# Reading a Minibinder Interface on a Kazal-like Protein

An arginine stands out among the greasy side chains on a helical stretch of the target, a Kazal-like domain-containing protein from a Marinimicrobia bacterium. A 93-residue helical minibinder meets that stretch with helices 1 and 2, while helix 3 lies against the target's strands and neighbouring segments.

Target sequence: MLVSKIKKYQILFNNIPRTLFVSLLFFGCVDLGRDKCIDEKLIEPNSPCYKIYMPVCGCDGITYSNDCIARISGVTEWSNGECN

Starting binder: DEEEEELKELIELIKTQIDLFAEDMLEFVKKNPSKATKKQVKKLLTKAINAFLRFLLKEVKKDLSNKELQRVALVNRKYAKKVIAKQVAKVPD

In silico complex, binder last:
């Protein structure tokens, strides 16, 4: 059940070494993904989207129900179909 | 619904982590560069928080349906955008 998994995430997230993560990112020692995949300007959660299921696989590795949902989630690139 | 409440709890856990990370980033920026403008800080926080959120989403992905994951991503990205603006406002020009 998700309840026991919530406890797992509480423990996992509390043990994230955020200070080390910040230092490595700040000095460019770690590439944490595609900087261009998510554009904050595109994030519009209140924009209406059609509800037809026409899935796309975002550059972030997340399957979105359709391209409209991907776009308002900030995703800049996707391919047709669900992720693998 | 029980699954709906559990998903809301996960969303709130991720929001808490975004808050903590953003505070750590701002403290690190204040300690290190004396030349950081609001524009430079916004760029750095945006990049860093998006990368951190991408990491968190990857960690929870296997336990969520596609529909749940897209919702968690959308809601928490909206929250991250709000947090970035709040932290940037603390930076003097």

All structures and binding effects here are computed, and experiments might show something different. Each mutant is made from the template, meaning the best design so far, and is compared with it. Residues belong to the binder unless marked as the target's.

## Q70D

Gln70, on helix 3, rests against target Tyr64 and Ile69 and hydrogen-bonds to the backbone and side chain of target Ser65. Does Q70D give better affinity than the template has?

Prediction: No, far poorer affinity. The mutant cannot be placed reliably on the target, and the template stays. Aspartate is shorter and its side chain cannot donate a hydrogen bond, so it probably fails to reproduce the amide's fit.

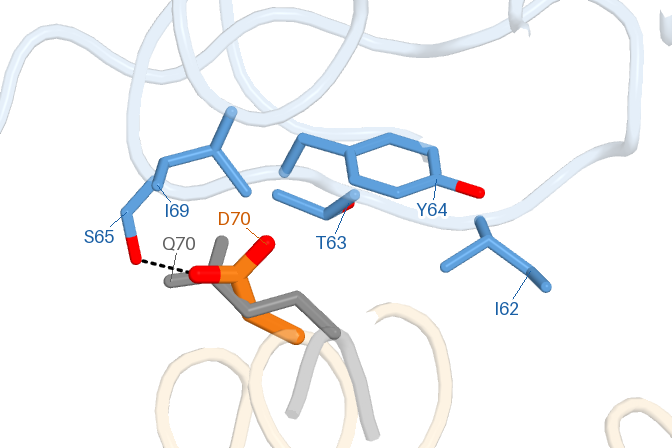
Q70D, with the old side chain in gray, the new in orange, and target residues including Tyr64, Ser65 and Ile69 in blue. Throughout, dashed lines are the polar contacts of just the one model drawn; the text counts only contacts that most of the models share.

## E6Q+L44V+D63N+L74K

Glu6 grazes the target's N-terminus, and Leu44 touches target Phe26. Loop residue Asp63 pairs with target Lys8 and hydrogen-bonds to target Tyr9, while Leu74 meets target Pro45, Ile72 and Ser73. Is there any binding benefit from E6Q+L44V+D63N+L74K?

Prediction: None, the set is a severe liability. No dependable complex emerges. Neutralizing Asp63 or bringing charge into Leu74's largely nonpolar patch could be responsible, but neither edit is isolated.

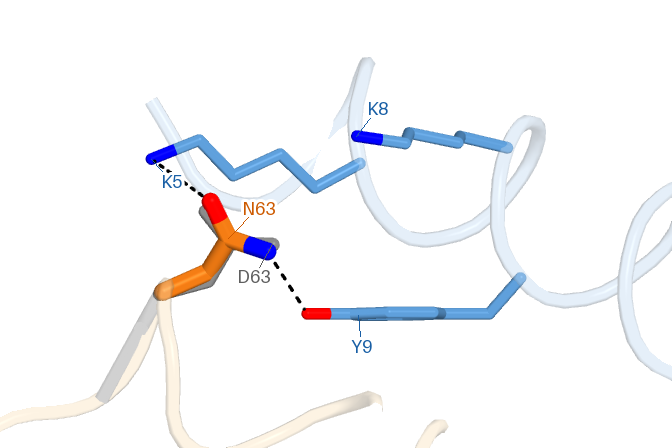
D63N beside target Lys5, Lys8 and Tyr9.

## L20W

Leu20, on helix 1, lies along target Arg18. With L20W, is binding tightened or loosened?

Prediction: Seemingly neither, so the template stands. Tryptophan lies against the same arginine, and the backbone of Glu59 gains a hydrogen bond to target Tyr9. There appears to be room for a large ring, but no reward for it.

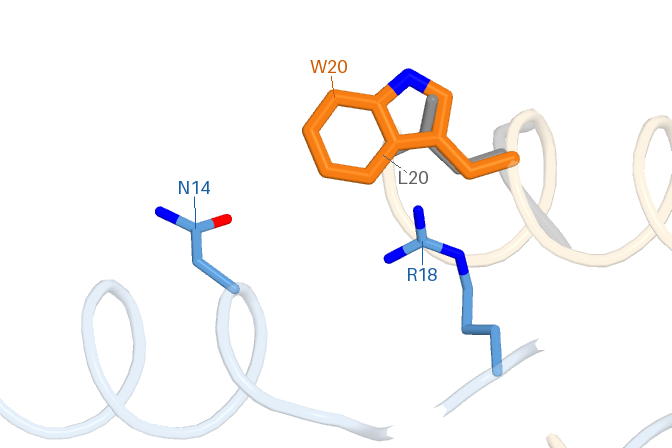
L20W near target Asn14 and Arg18.

## K47N+L57M+Q70L+K81V

On helix 2, Lys47 touches target Asp35 and Leu57 brushes target Ile62. On helix 3, Gln70 hydrogen-bonds to target Ser65, and Lys81 to the backbone of target Glu40. After K47N+L57M+Q70L+K81V, does the binder attach better?

Prediction: No, it attaches less well. Asn47 meets target Gly33, Met57 has no lasting partner, and Val81 touches target Glu40 without bonding. Leu70 contacts target Ile62 and Tyr64 but loses the serine bonds, and Leu74 leaves target Pro45 and Ile72. These losses plausibly outweigh a new hydrogen bond from Asn66 to the backbone of target Thr63.

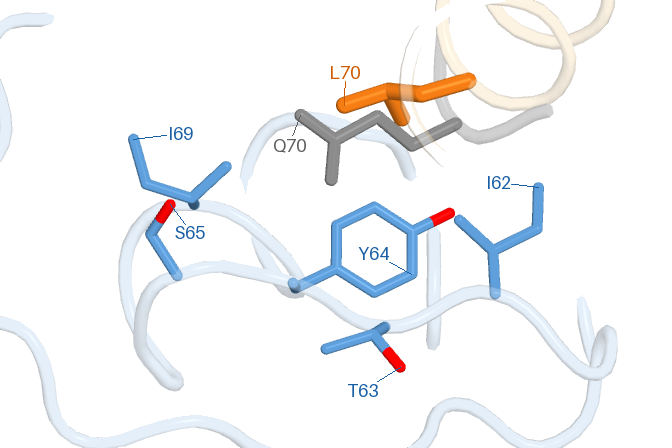
Q70L among target Ile62, Tyr64, Ser65 and Ile69.

## F28E+L74Q

Phe28, on helix 1, covers target Val22, Ser23, Phe26 and Phe27. Leu74, on helix 3, meets target Pro45, Ile72 and Ser73. Should F28E+L74Q be avoided?

Prediction: Not necessarily; the pair is neutral, though not kept. Glu28 still reaches target Val22 and Phe26. Gln74 hydrogen-bonds to target Ser73, and Glu6 to the backbone of target Val3. New polar contacts may offset the lost hydrophobic ones.

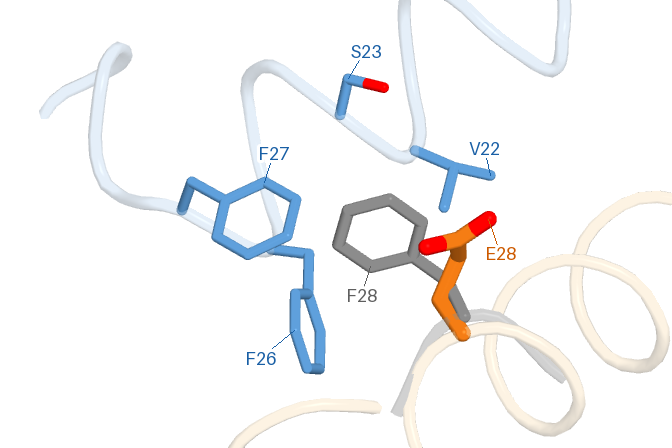
F28E facing target Val22, Ser23, Phe26 and Phe27.

## L20M

The template still has Leu20 against target Arg18. Does L20M give it better affinity?

Prediction: No, about equal affinity, and leucine stays. Methionine keeps the contact. Leucine, tryptophan and methionine all seem to offer adequate nonpolar surface for the arginine's long side chain.

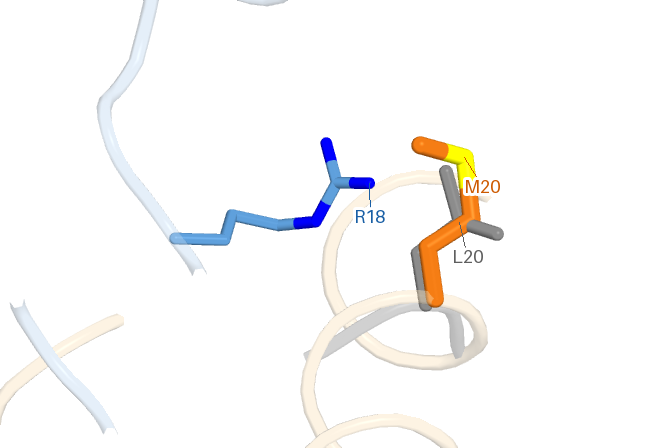
L20M alongside target Arg18.

## L20D+M25V+R54W+Q70Y

Leu20 and Met25 touch target Arg18 and Val22, respectively. Arg54, on helix 2, skims target Asp35, and Gln70 bonds to target Ser65. Does any binding benefit come from L20D+M25V+R54W+Q70Y?

Prediction: None, this is a major liability. Asp20 hardly reaches the arginine despite its opposite charge, Val25 keeps target Val22, and Trp54 meets target Arg34. Tyr70 bonds to the side chain of target Ser65 but not its backbone, and Thr46 leaves target Glu40. Losing glutamine is a likely contributor, given Q70D, though the other edits may share the blame.

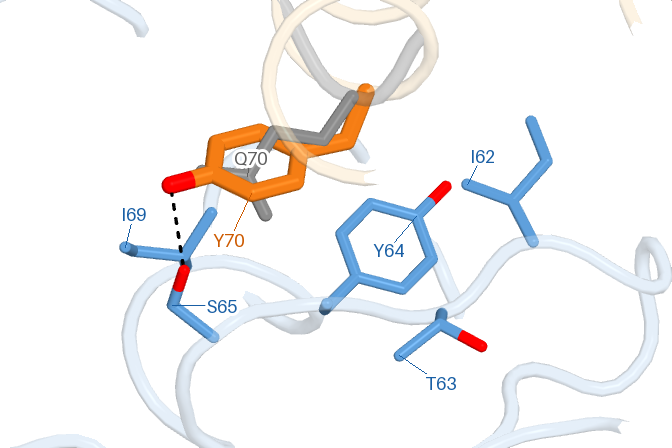
Q70Y beside target Tyr64, Ser65 and Ile69.

## K78A

Lys78, on helix 3, leans on target Pro45. Does K78A tighten or loosen binding?

Prediction: Tightened, by the look of it, and this mutant becomes the template. Alanine retains the proline contact, while neighbouring Arg77 gains a hydrogen bond to the backbone of target Ser73. A methyl group seems sufficient against the nonpolar ring, and removing the adjacent positive charge may help Arg77 settle.

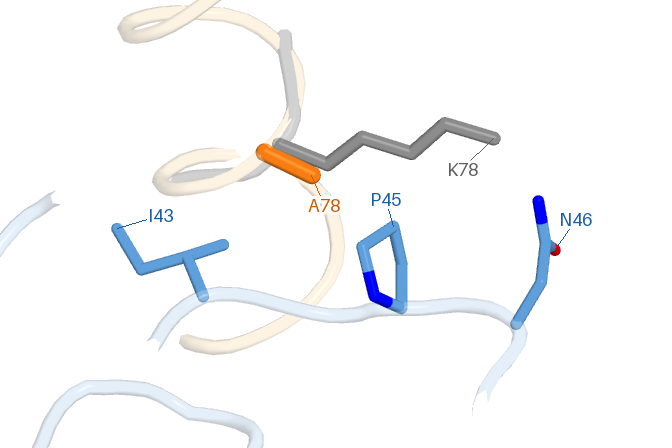
K78A near target Ile43, Pro45 and Asn46.

## E2P+A48T+L56M+A73T

Glu2 has no regular target partner. On helix 2, Ala48 just reaches target Leu25 and Leu32, and Leu56 touches target Phe13. Ala73, on helix 3, grazes target Ile62 and Tyr64. Does the binder attach better after E2P+A48T+L56M+A73T?

Prediction: Yes, it attaches better, and all four edits join the template. Thr48 now sits against target Leu25 and Thr73 against target Ile62, perhaps filling gaps left by alanine. Met56 keeps target Phe13, which Phe55 and Glu59 also reach, and Gln17 bonds to target Asn14. Pro2 stays off the interface. No single edit can take the credit.

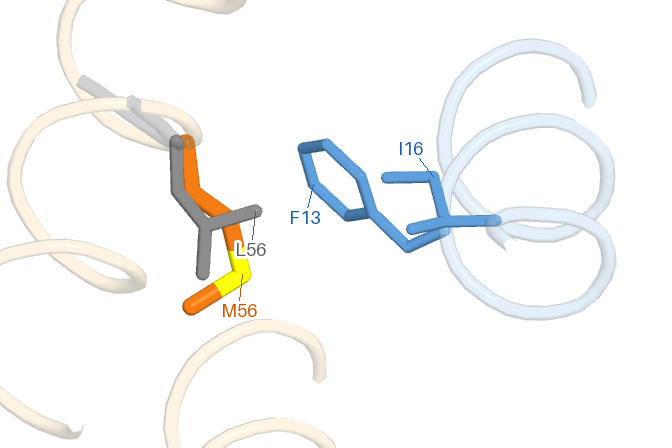
L56M beside target Phe13 and Ile16.

## E6A+D24E

On helix 1, Glu6 now touches target Leu2 and Val3, and Asp24 forms a salt bridge with target Arg18. Should E6A+D24E be avoided?

Prediction: No, it boosts binding, and both edits are carried forward. Ala6 keeps its nonpolar neighbours, while Glu3 gains contact with target Met1 and Leu2. Glu24 retains the salt bridge and adds hydrogen bonds to target Thr19. The recent contacts of Gln17 with target Asn14, and of Phe55 and Glu59 with target Phe13, disappear. Glutamate's longer reach and alanine's lack of charge could each help.

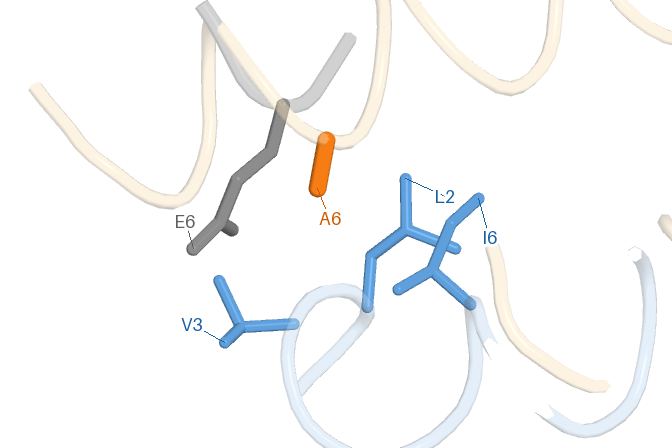
E6A among target Leu2, Val3 and Ile6.

## Q17N+L20M+E24R+Q70F

Gln17 hydrogen-bonds to target Arg18 and the backbone of target Phe13. Leu20 and Glu24 also engage that arginine, and Gln70 bonds to target Ser65. Does Q17N+L20M+E24R+Q70F improve on the template's affinity?

Prediction: No, much poorer affinity. There is no trustworthy bound arrangement to inspect. Arg24 would probably repel target Arg18, and phenylalanine cannot replace Gln70's hydrogen bonds. L20M, neutral alone earlier, is the least likely culprit.

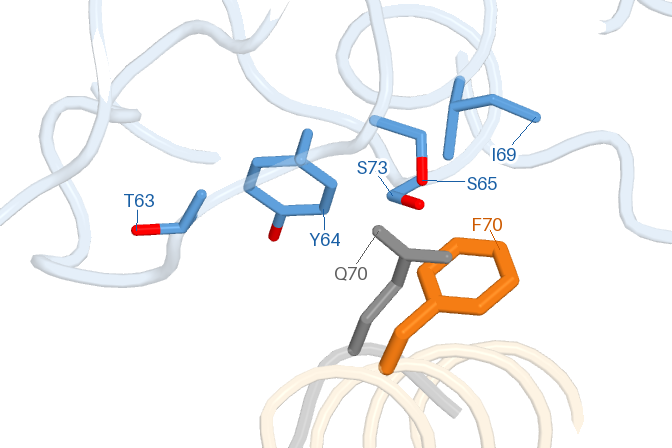
Q70F near target Tyr64, Ser65, Ile69 and Ser73.

## F21L+T46S

The binder's Phe21, on helix 1, nestles against the target's Phe21, Val22 and Leu25. Thr46, on helix 2, brushes target Glu40. Is there any binding benefit from F21L+T46S?

Prediction: No benefit, no harm, and the template stays. Leu21 contacts target Arg18 instead, and Ser46 hydrogen-bonds to target Glu40. Elsewhere, Gln17 gains a bond to target Asn14 while Glu24 loses one to target Thr19. Gains and losses appear to cancel.

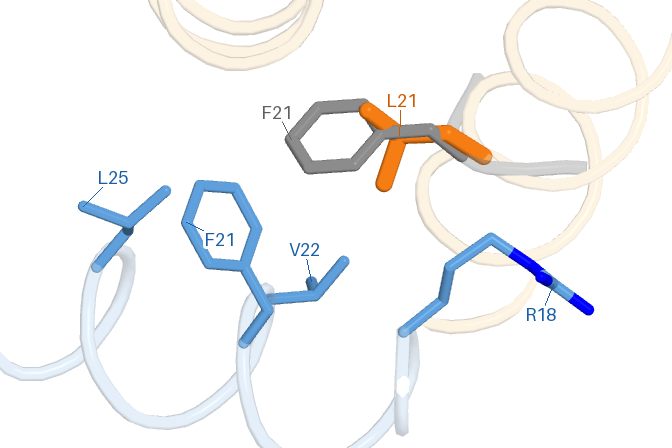
F21L facing target Arg18, Phe21, Val22 and Leu25.

## R77M

Arg77, on helix 3, touches target Ile38, forms a salt bridge with target Asp60, and hydrogen-bonds to target Tyr64 and the backbone of target Ser73. With R77M, is binding tightened or loosened?

Prediction: Greatly loosened, by the look of it. Methionine meets target Ile43, Pro45 and Ser73 but makes none of those polar bonds. Arg54 switches its salt bridge from target Asp35 to target Asp60, and Lys81 loses its bond to target Glu40. Nonpolar contact apparently cannot replace the charged, hydrogen-donating tip of arginine here.

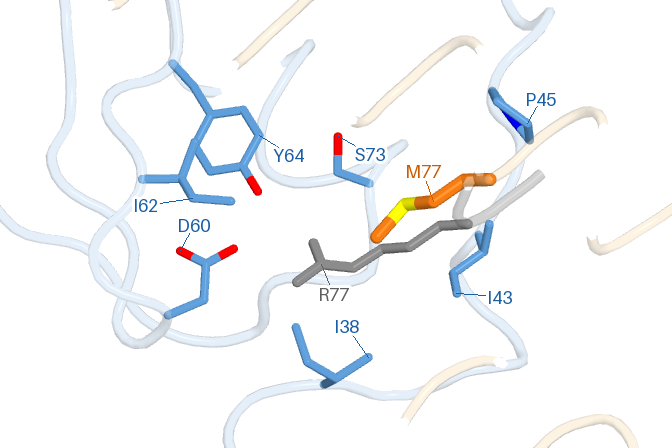
R77M among target Ile43, Pro45, Asp60, Tyr64 and Ser73.

## K81R

Lys81, on helix 3, hydrogen-bonds to the backbones of target Glu40 and Ile43. After K81R, does the binder attach better than before?

Prediction: No, about as before, so lysine stays. Arginine preserves those bonds and also rests against target Glu40, while Glu24 loses its bond to the backbone of target Thr19. Either long, basic donor seems to suit these carbonyls.

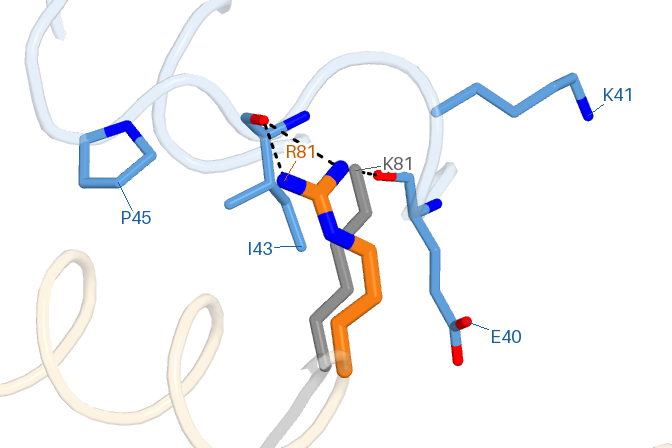
K81R beside target Glu40, Lys41 and Ile43.

## Q17E+F21Y+V29Q+L69V

Gln17 engages target Phe13 and Arg18, and the binder's Phe21 meets target Phe21, Val22 and Leu25. Val29 touches target Phe26, and Leu69 touches target Ile62. Should Q17E+F21Y+V29Q+L69V be avoided?

Prediction: Not necessarily; it is neutral and leaves the template unchanged. Glu17 forms a salt bridge with target Arg18, and Tyr21 trades target Leu25 for that arginine. Gln29 and Val69 keep their predecessors' partners. The salt bridge may merely compensate for Gln17's lost hydrogen bonds.

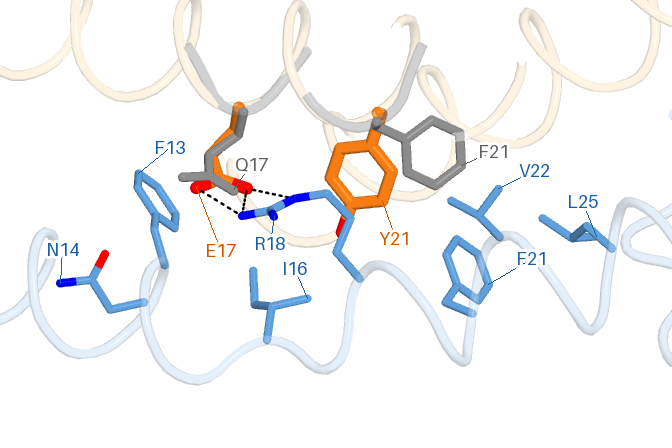
Q17E+F21Y near target Phe13, Arg18, Phe21 and Val22.

## F21L+M25T+K35G+T46S

The binder's Phe21 and Met25 share target Val22. Met25 and loop residue Lys35 touch target Phe26, with lysine bonding to its backbone, and Thr46 skims target Glu40. Does F21L+M25T+K35G+T46S give better affinity?

Prediction: No, about equal affinity, and the edits are dropped. Leu21 moves to target Arg18, Thr25 keeps only target Val22, and Gly35 loses touch. Ser46 again bonds to target Glu40, and Gln17 to target Asn14. The contacts do not fully explain why so much trimming is tolerated.

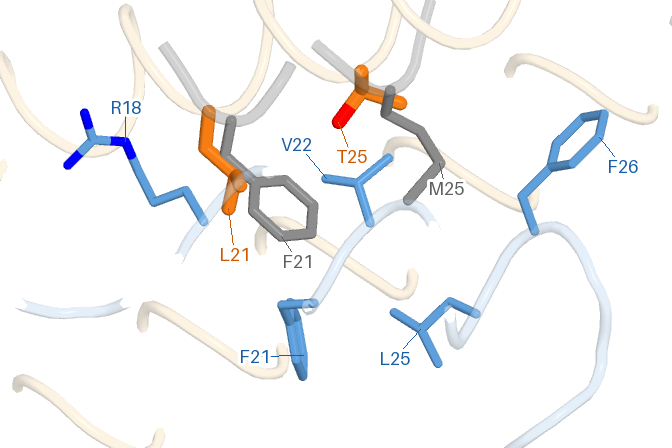
F21L+M25T facing target Arg18, Phe21, Val22 and Phe26.

## I14A+R77E

Ile14, on helix 1, touches target Phe13, while Arg77 bonds to target Asp60, Tyr64 and Ser73. Does I14A+R77E bring any binding benefit?

Prediction: None, it is a severe liability. The binder shifts on the target, Ala14 loses contact, and Glu77 touches only target Ile43. Repulsion from target Asp60 probably compounds the loss of polar bonds seen with R77M, although I14A may contribute too.

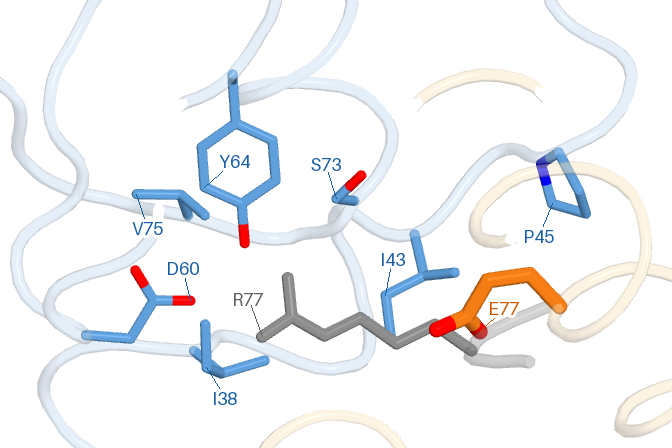
R77E near target Ile43, Asp60, Tyr64 and Ser73.

## The resulting design

The best design overall carries E2P+E6A+D24E+A48T+L56M+A73T+K78A. It is predicted to bind far better than the starting binder, with a confidently modelled interface.

Final binder: DPEEEALKELIELIKTQIDLFAEEMLEFVKKNPSKATKKQVKKLLTKTINAFLRFMLKEVKKDLSNKELQRVTLVNRAYAKKVIAKQVAKVPD

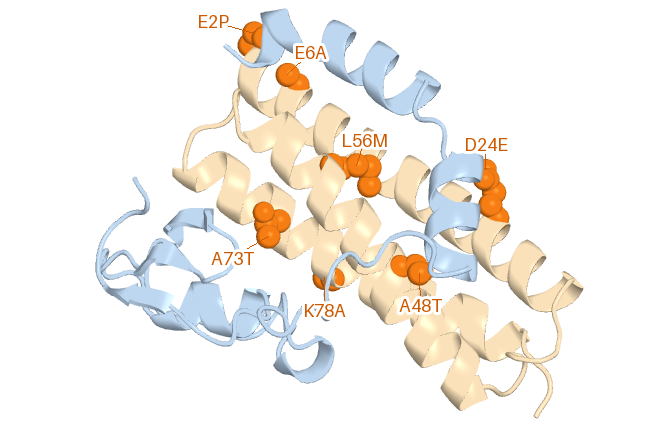
The whole final complex, with the target pale blue, the binder pale orange, and side chains that differ from the start as orange spheres.

## What this target wants from a binder

On helix 3, the predictions favor Gln70, whose amide bonds to target Ser65, and Arg77, which links target Asp60, Tyr64 and Ser73. Beside them, they prefer a small alanine to lysine at position 78, against target Pro45.

On helices 1 and 2, they favor an acidic Glu24 facing target Arg18 and Thr19, amid nonpolar contacts with the target's Phe13, Phe21, Val22 and Phe26. Glu24, Ala6, Thr48, Met56 and helix 3's Thr73 are supported only as parts of combinations. Position 20 accepts several hydrophobic side chains and position 81 either lysine or arginine, while positions 21, 25 and 28 tolerate change within neutral combinations.

The predictions argue most strongly against replacing Gln70 or Arg77. More tentatively, they warn against placing positive charge opposite target Arg18 or removing Asp63's charge beside target Lys8.